Shaping an antibody against a bacterial N5-carboxyaminoimidazole ribonucleotide mutase

The surface covered by this antibody Fv comprised the flexible-looking N-terminal stretch of N5-carboxyaminoimidazole ribonucleotide mutase, one face of a nearby helix, and the loop and strand that follow it. All structures and binding effects described here were calculated, and only experiments could confirm them.

Target sequence: MTRAKESSKGRVAILMGSASDHGVMRHAAQALSSLDVPYVWRVLSAHRTPDDLAKFVDDRSRGIRVWICGAGMAAHLAGAVAARTADPVIAVPIDSGGLGGLDALLASVQMPPGVPVATVAVGEAGARNAGLLAASILAVSDEALAGRLRALREEMAGKCRAADRDLDRSI

Starting antibody: VH: EVQLVESGGGLVQPGGSLRLSCAASGYIFRVSYFHWVRQAPGKGLEWVGYNYPYDGDTNYNEKFKGRFTISSDKSKNTAYLQMNSLRAEDTAVYYCSRSEPGGPEVYWGQGTLVTVSS VL: DIQMTQSPSSLSASVGDRVTITCRASQAIDGFLAWYQQKPGKAPKLLIYSAGYLQTGVPSRFSGSGSGTDFTLTISSLQPEDFATYYCQESDEDSVTFGQGTKVEIK

This is the structural model for those sequences.
């Protein structure tokens, strides 16, 4: 980032296993920001910094209630977080290993029974939907946020209707 | 389009005080930071500190702690830099800057000149 | 606090030259390093974020690399509009640090 972290307090944590995942995971951050949902943003590796990850997940003082985890290849990050919290965990599979992200996708969806991870699409579209899904989860108990989500839905519908009206049908 | 406009610069005597404002216009995410950055004539960029309007979190470059106070007014979409006990070495152009959350977009104002001279 | 040291402090180059500027951190950083270009009388302009990612609208002749303590900005073929001062910048949870700057002048 070009400045200090977005927030040291948040309702959502966005974790990535490498700084190289920033270009994908920024789409989750942007979705949350558009809904006025504060988040924290960290590079933590299940394989390289497992103790730092454990300390971060165990620390309840930040008010985090939903976890978004981006990783490529053997994508262990979401599973490592899910093993340490009962909070919802969302995995964003990342294409980084020459398999189109299928490896990360399968590593995320094939969690053992009892330790669930919600998995979104590979890449940027998935990261955006992870942010929106995290907001939807929070909105179950936050009517103001639910209202903002409904407004976003109306905005998207309005853009679709405008595009239909503007479609050139002359031939 | 986001625009940042600093104001409040001018000539002030050593020991004096000055308050700078940074008014933001256009769409700005409330979960991003206001930063103050200064540049003395012919010198490099120096970070002063930030304010996070969402919850009021603030931090400073240790060099300025105690003399400078950074705040914001969320309802006016405006950040402030209160400078007290000014010295000649505080003469600089003061910029405000703001970043889009999760993205690389960084917005800068035009800067406002503060001259501290006896 | 982290200190950022740029080298060189200044350089002279011709249009078409390959230019390399380095930035060294006093301790390892997580790759949250940015590069800025500044022309006289103007605010800084972001070129590179997260060590190697090109900002939208920045020409592809600019590139960034590095990790840990050592980072590099490269201009593959210098253009007349690239004569400016360049700054690296790191950020962590609580603070921001700029390098001292590198002035690139026309030979």

Heavy- and light-chain residues carry the prefixes H: and L:, and target residues carry none. Numbering runs sequentially along each chain and follows no antibody scheme. Each variant was compared with the template, the best design up to that point.

The first variant combined H:V31N and L:S50P, and its predicted binding was weaker. H:Val31, in CDR-H1, had rested against Ser33, Asp36 and Pro38, while L:Ser50, in CDR-L2, only grazed His22. The variant could not be placed reliably on the target. A polar amide may have suited Pro38 poorly, or proline may have distorted the light-chain loop.

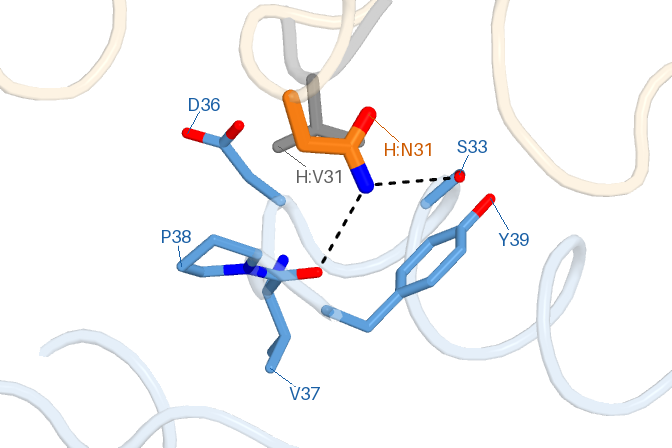
H:V31N near Ser33, Asp36 and Pro38, with the old side chain in gray, the new one in orange and target residues in blue. The close-ups each come from a single predicted structure, whose polar contacts are dashed; the description keeps to bonds found in a majority of the models.

With H:F29Q and H:S99D, predicted binding became stronger. H:Phe29 had lain across Ser33 and Ser34, and glutamine kept only the Ser33 contact. In CDR-H3, H:Ser99 had no consistent partner, but aspartate reached Arg3, plausibly helped by their opposite charges. L:Glu93 also gained a salt bridge to Arg62, while H:Tyr33 lost backbone partners at Lys5 and Glu6. Both substitutions entered the template.

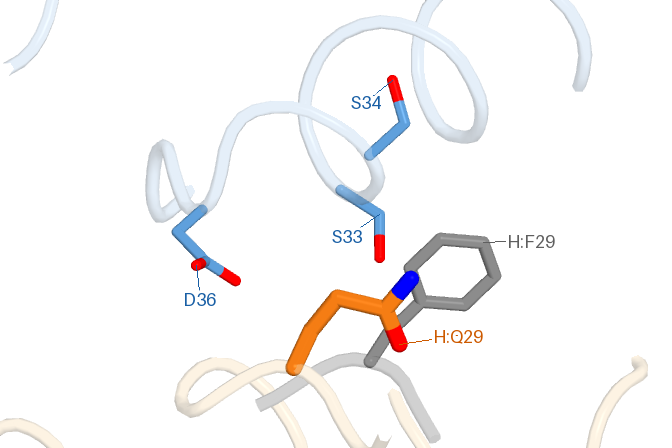
H:F29Q beside Ser33, Ser34 and Asp36.

Pairing H:G102L with L:E93W weakened predicted binding. Leucine kept the glycine's backbone hydrogen bonds to His22 and Tyr39 and reached among Ile14, Met16, Ala29 and Trp41. Tryptophan, in CDR-L3, exchanged the Arg62 salt bridge for contacts with Arg3, Lys5, Glu6 and Arg42. The antibody shifted on the target, suggesting that the added bulk did not fit the earlier arrangement.

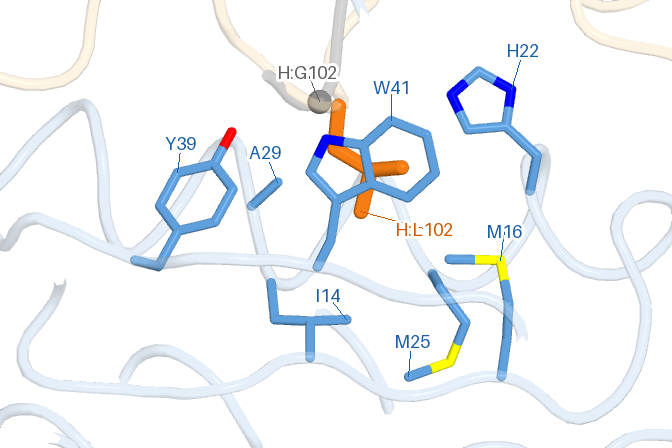
H:G102L among Ile14, Met16, His22, Ala29, Tyr39 and Trp41.

The combination of H:Y50F, L:Y49F and L:S50V gave much weaker predicted binding. The framework residue L:Tyr49 had leaned on His22, which L:Ser50 lightly touched, and H:Tyr50 had no regular partner. Each substitution removed a hydroxyl group, possibly leaving the surroundings of His22 too nonpolar, but no dependable model of the complex emerged to show this.

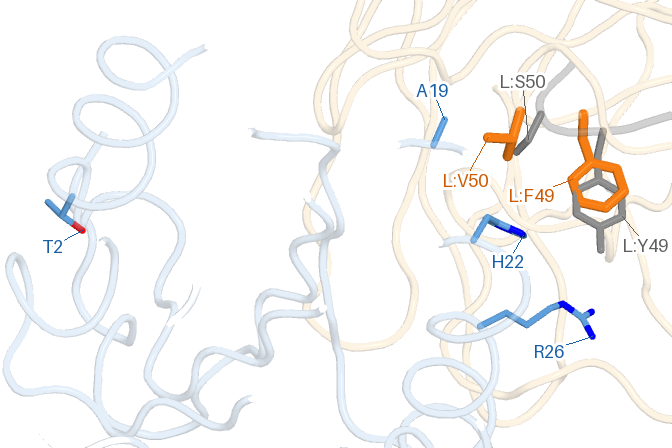
L:Y49F and L:S50V near Ala19, His22 and Arg26.

Predicted binding also fell sharply with H:Y27F, H:Y50W and L:Y49R. H:Tyr27 had merely brushed Ser34, and H:Tyr50 lacked a steady contact, so the clearest contact at stake was between L:Tyr49 and His22. Arginine there would bring a positive charge near Arg26, although the uncertain binding mode left the cause open.

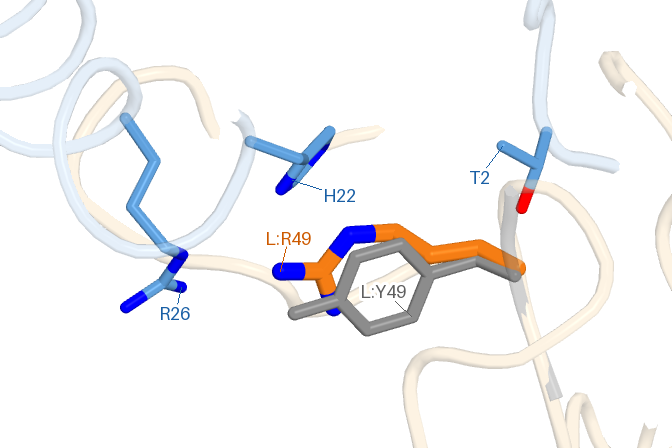
L:Y49R laid onto the template's pose near Thr2, His22 and Arg26.

The single substitution H:Y54K made predicted binding far weaker. This CDR-H2 tyrosine had packed against Pro38, and the lysine variant found no convincing position. Aromatic rings stack well on proline, so a flexible, charged side chain was probably a poor replacement, especially with Arg11 nearby.

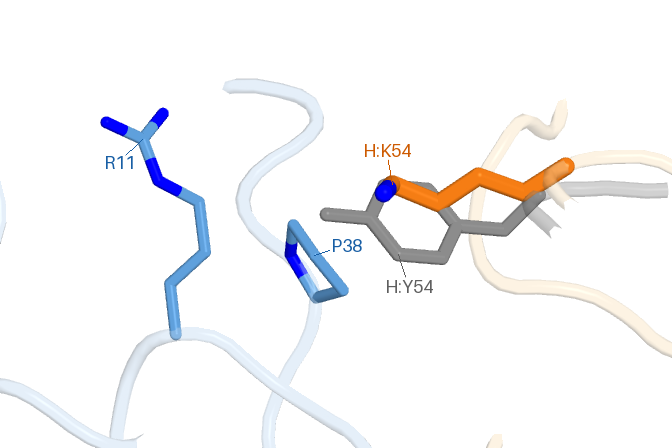
H:Y54K laid onto the template's pose near Arg11 and Pro38.

A variant carrying H:G102S and L:Y49P was predicted to bind much more weakly. H:Gly102 had bonded through its backbone to His22 and Tyr39, and L:Tyr49 had supported His22. No trustworthy complex was obtained. As with leucine, a side chain at H:102 may have disturbed the loop's fit, but proline could equally have disrupted the light-chain framework.

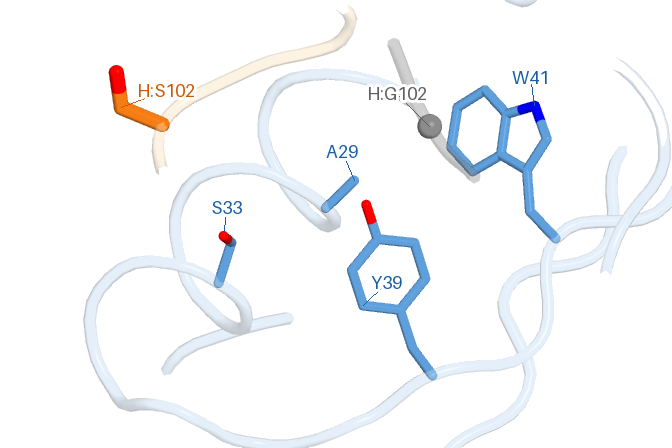
H:G102S laid onto the template's pose near Ala29, Ser33, Tyr39 and Trp41.

Together, H:Y52L, H:Y54F and L:S95I weakened predicted binding greatly. H:Tyr54 had covered Pro38, H:Tyr52 had skimmed it, and L:Ser95 had no lasting contact. The variant's placement was unresolved. Keeping a ring at H:54 was not enough in this combination, though its missing hydroxyl could not be singled out.

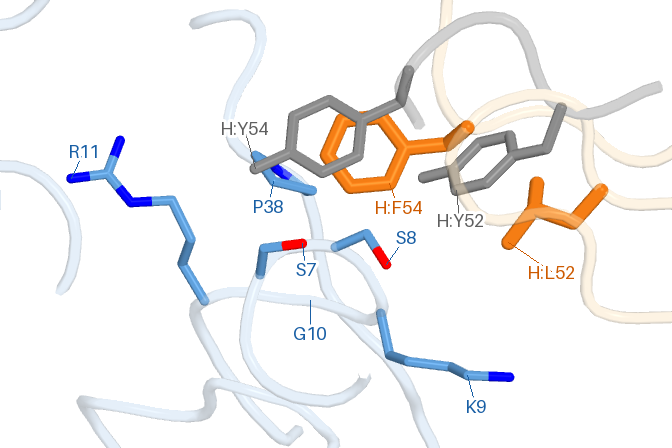
H:Y54F and H:Y52L beside the target's Ser7 to Arg11 segment and Pro38.

Much weaker predicted binding followed H:D99Q and L:F32I. H:Asp99 had contacted Arg3, and L:Phe32, in CDR-L1, had packed against Val43. The new contacts could not be established, but losing either the negative charge or the broad aromatic face could have loosened the interface.

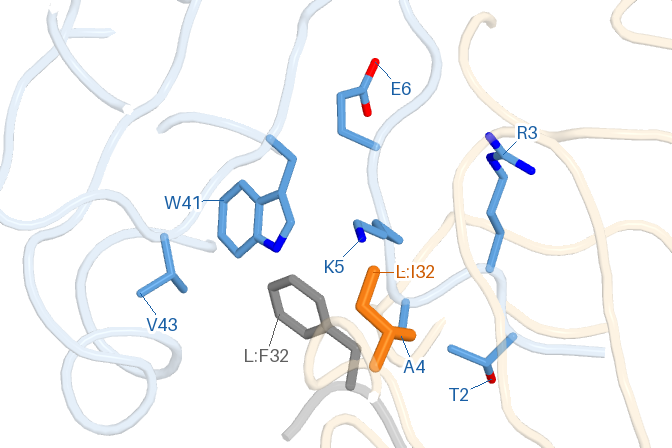
L:F32I laid onto the template's pose near the target's N-terminal residues, Trp41 and Val43.

On its own, H:G103I strengthened predicted binding. The glycine had made no stable contact, whereas isoleucine settled against Ala29 and Gln30, apparently covering unused helix surface with its nonpolar side chain. The backbone hydrogen bond to Tyr39 passed from H:Gly102 to H:Pro101, H:His35 reached Thr2, and the Arg62 salt bridge disappeared. This variant became the template.

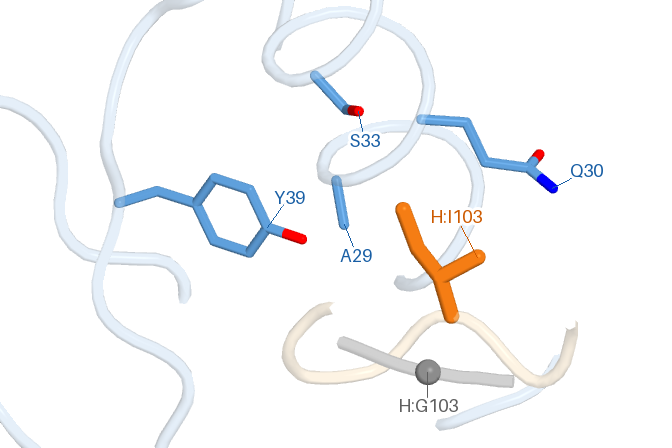
H:G103I near Ala29, Gln30, Ser33 and Tyr39.

H:D57E with L:S91Y left predicted binding essentially unchanged. Glutamate just reached Lys5, where aspartate had lacked a partner. Tyrosine packed against Met1 and Thr2 but gave up the serine's hydrogen bond to the Met1 backbone. Other gains around Met1 and Lys5 seemed to be offset by losses, including packing on Tyr39 and Trp41. The template was retained.

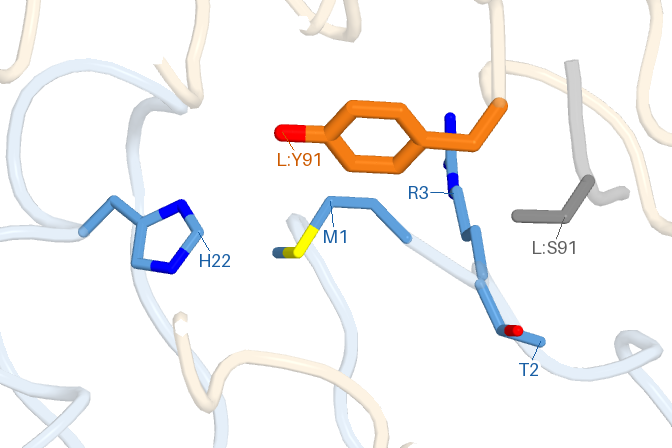
L:S91Y near Met1, Thr2, Arg3 and His22.

Predicted binding was stronger with H:Y33F and H:E100S. Phenylalanine did not maintain the tyrosine's contact with Thr2, and serine replaced the glutamate's hydrogen bond to Ser33 with glancing contacts. H:Gln29 now bonded to Ser33, while H:Asp99 lost a bond to the Thr2 backbone. These contacts did not explain the gain, but both substitutions were carried forward.

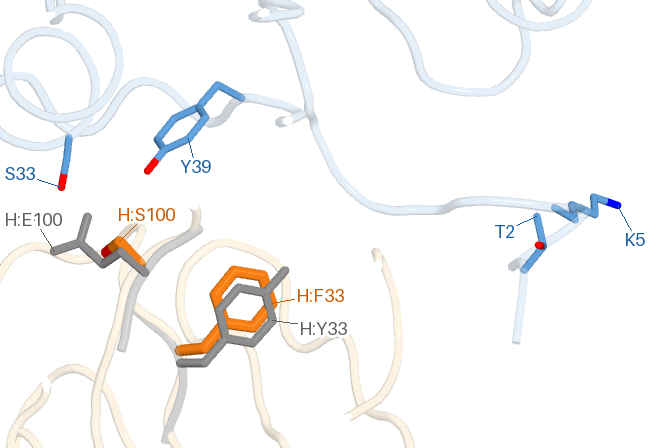
H:Y33F and H:E100S near Thr2, Lys5, Ser33 and Tyr39.

Introducing H:Q29S, L:G52S and L:S95T led to stronger predicted binding. H:Ser29 kept the glutamine's hydrogen bond to Ser33 and added bonds to that residue's backbone and to Asp36. H:Tyr27 also bonded to Asp36, H:Asp55 met Lys9, and L:Glu93 paired with the Lys5 backbone. Neither light-chain position held a steady contact before or after. A short hydroxyl side chain seemed to suit this polar helix end, although it was not tested alone. All three joined the template.

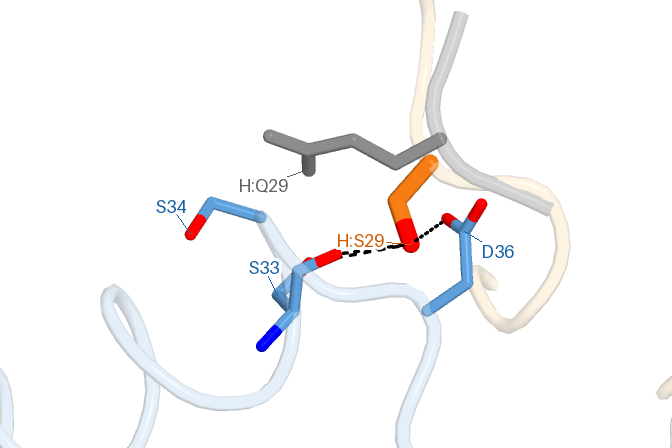
H:Q29S beside Ser33, Ser34 and Asp36.

The variant with H:P104T, L:Y49S and L:D94K had weaker predicted binding. Threonine preserved the proline's contact with Arg26, and lysine removed a close approach between the like charges of L:Asp94 and Glu6. However, L:Tyr49 had packed on His22 and Arg26 and hydrogen-bonded to the latter, whereas serine scarcely reached His22. L:Phe32 and L:Tyr53 lost nearby contacts too, so reduced coverage of the helix was a likely cause.

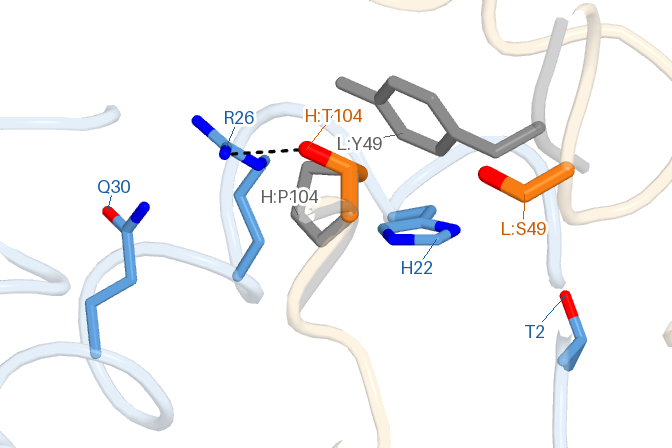
L:Y49S and H:P104T near Thr2, His22, Arg26 and Gln30.

The best design was therefore the template carrying H:F29S, H:Y33F, H:S99D, H:E100S, H:G103I, L:G52S and L:S95T. Its interface was modelled with confidence, and its predicted binding was far stronger than that of the starting antibody.

Final antibody: VH: EVQLVESGGGLVQPGGSLRLSCAASGYISRVSFFHWVRQAPGKGLEWVGYNYPYDGDTNYNEKFKGRFTISSDKSKNTAYLQMNSLRAEDTAVYYCSRDSPGIPEVYWGQGTLVTVSS VL: DIQMTQSPSSLSASVGDRVTITCRASQAIDGFLAWYQQKPGKAPKLLIYSASYLQTGVPSRFSGSGSGTDFTLTISSLQPEDFATYYCQESDEDTVTFGQGTKVEIK

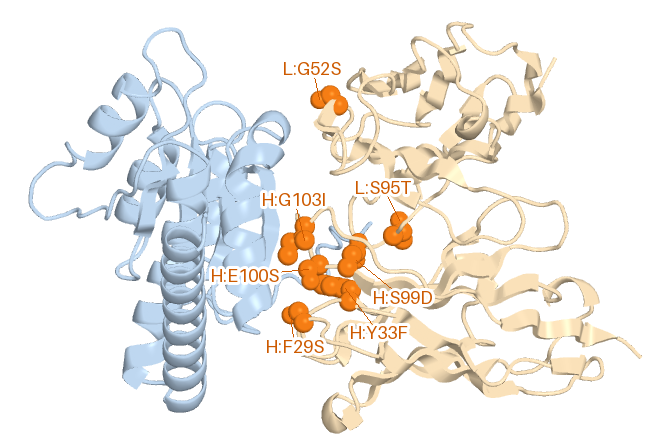
The final complex, with the target in pale blue, the antibody in pale orange and the side chains that differ from the start as orange spheres.

Overall, the predictions favored a nonpolar side chain at H:103 against Ala29 and Gln30, and small hydrogen-bonding groups at H:29 beside Ser33 and Asp36. Aspartate at H:99 suited the N-terminus, where it ultimately bonded to Met1 and Thr2. Aromatic residues carried much of the remaining interface: H:Tyr54 on Pro38, L:Tyr49 on His22 and Arg26, and L:Phe32 on Trp41 and Val43. The predictions argued against lysine at H:54 and, less directly, against replacing H:Val31, H:Gly102, L:Phe32 or L:Tyr49, which were only changed in combinations. Covering open helix surface was favored, whereas bulk that displaced the antibody was not, even when it added contacts.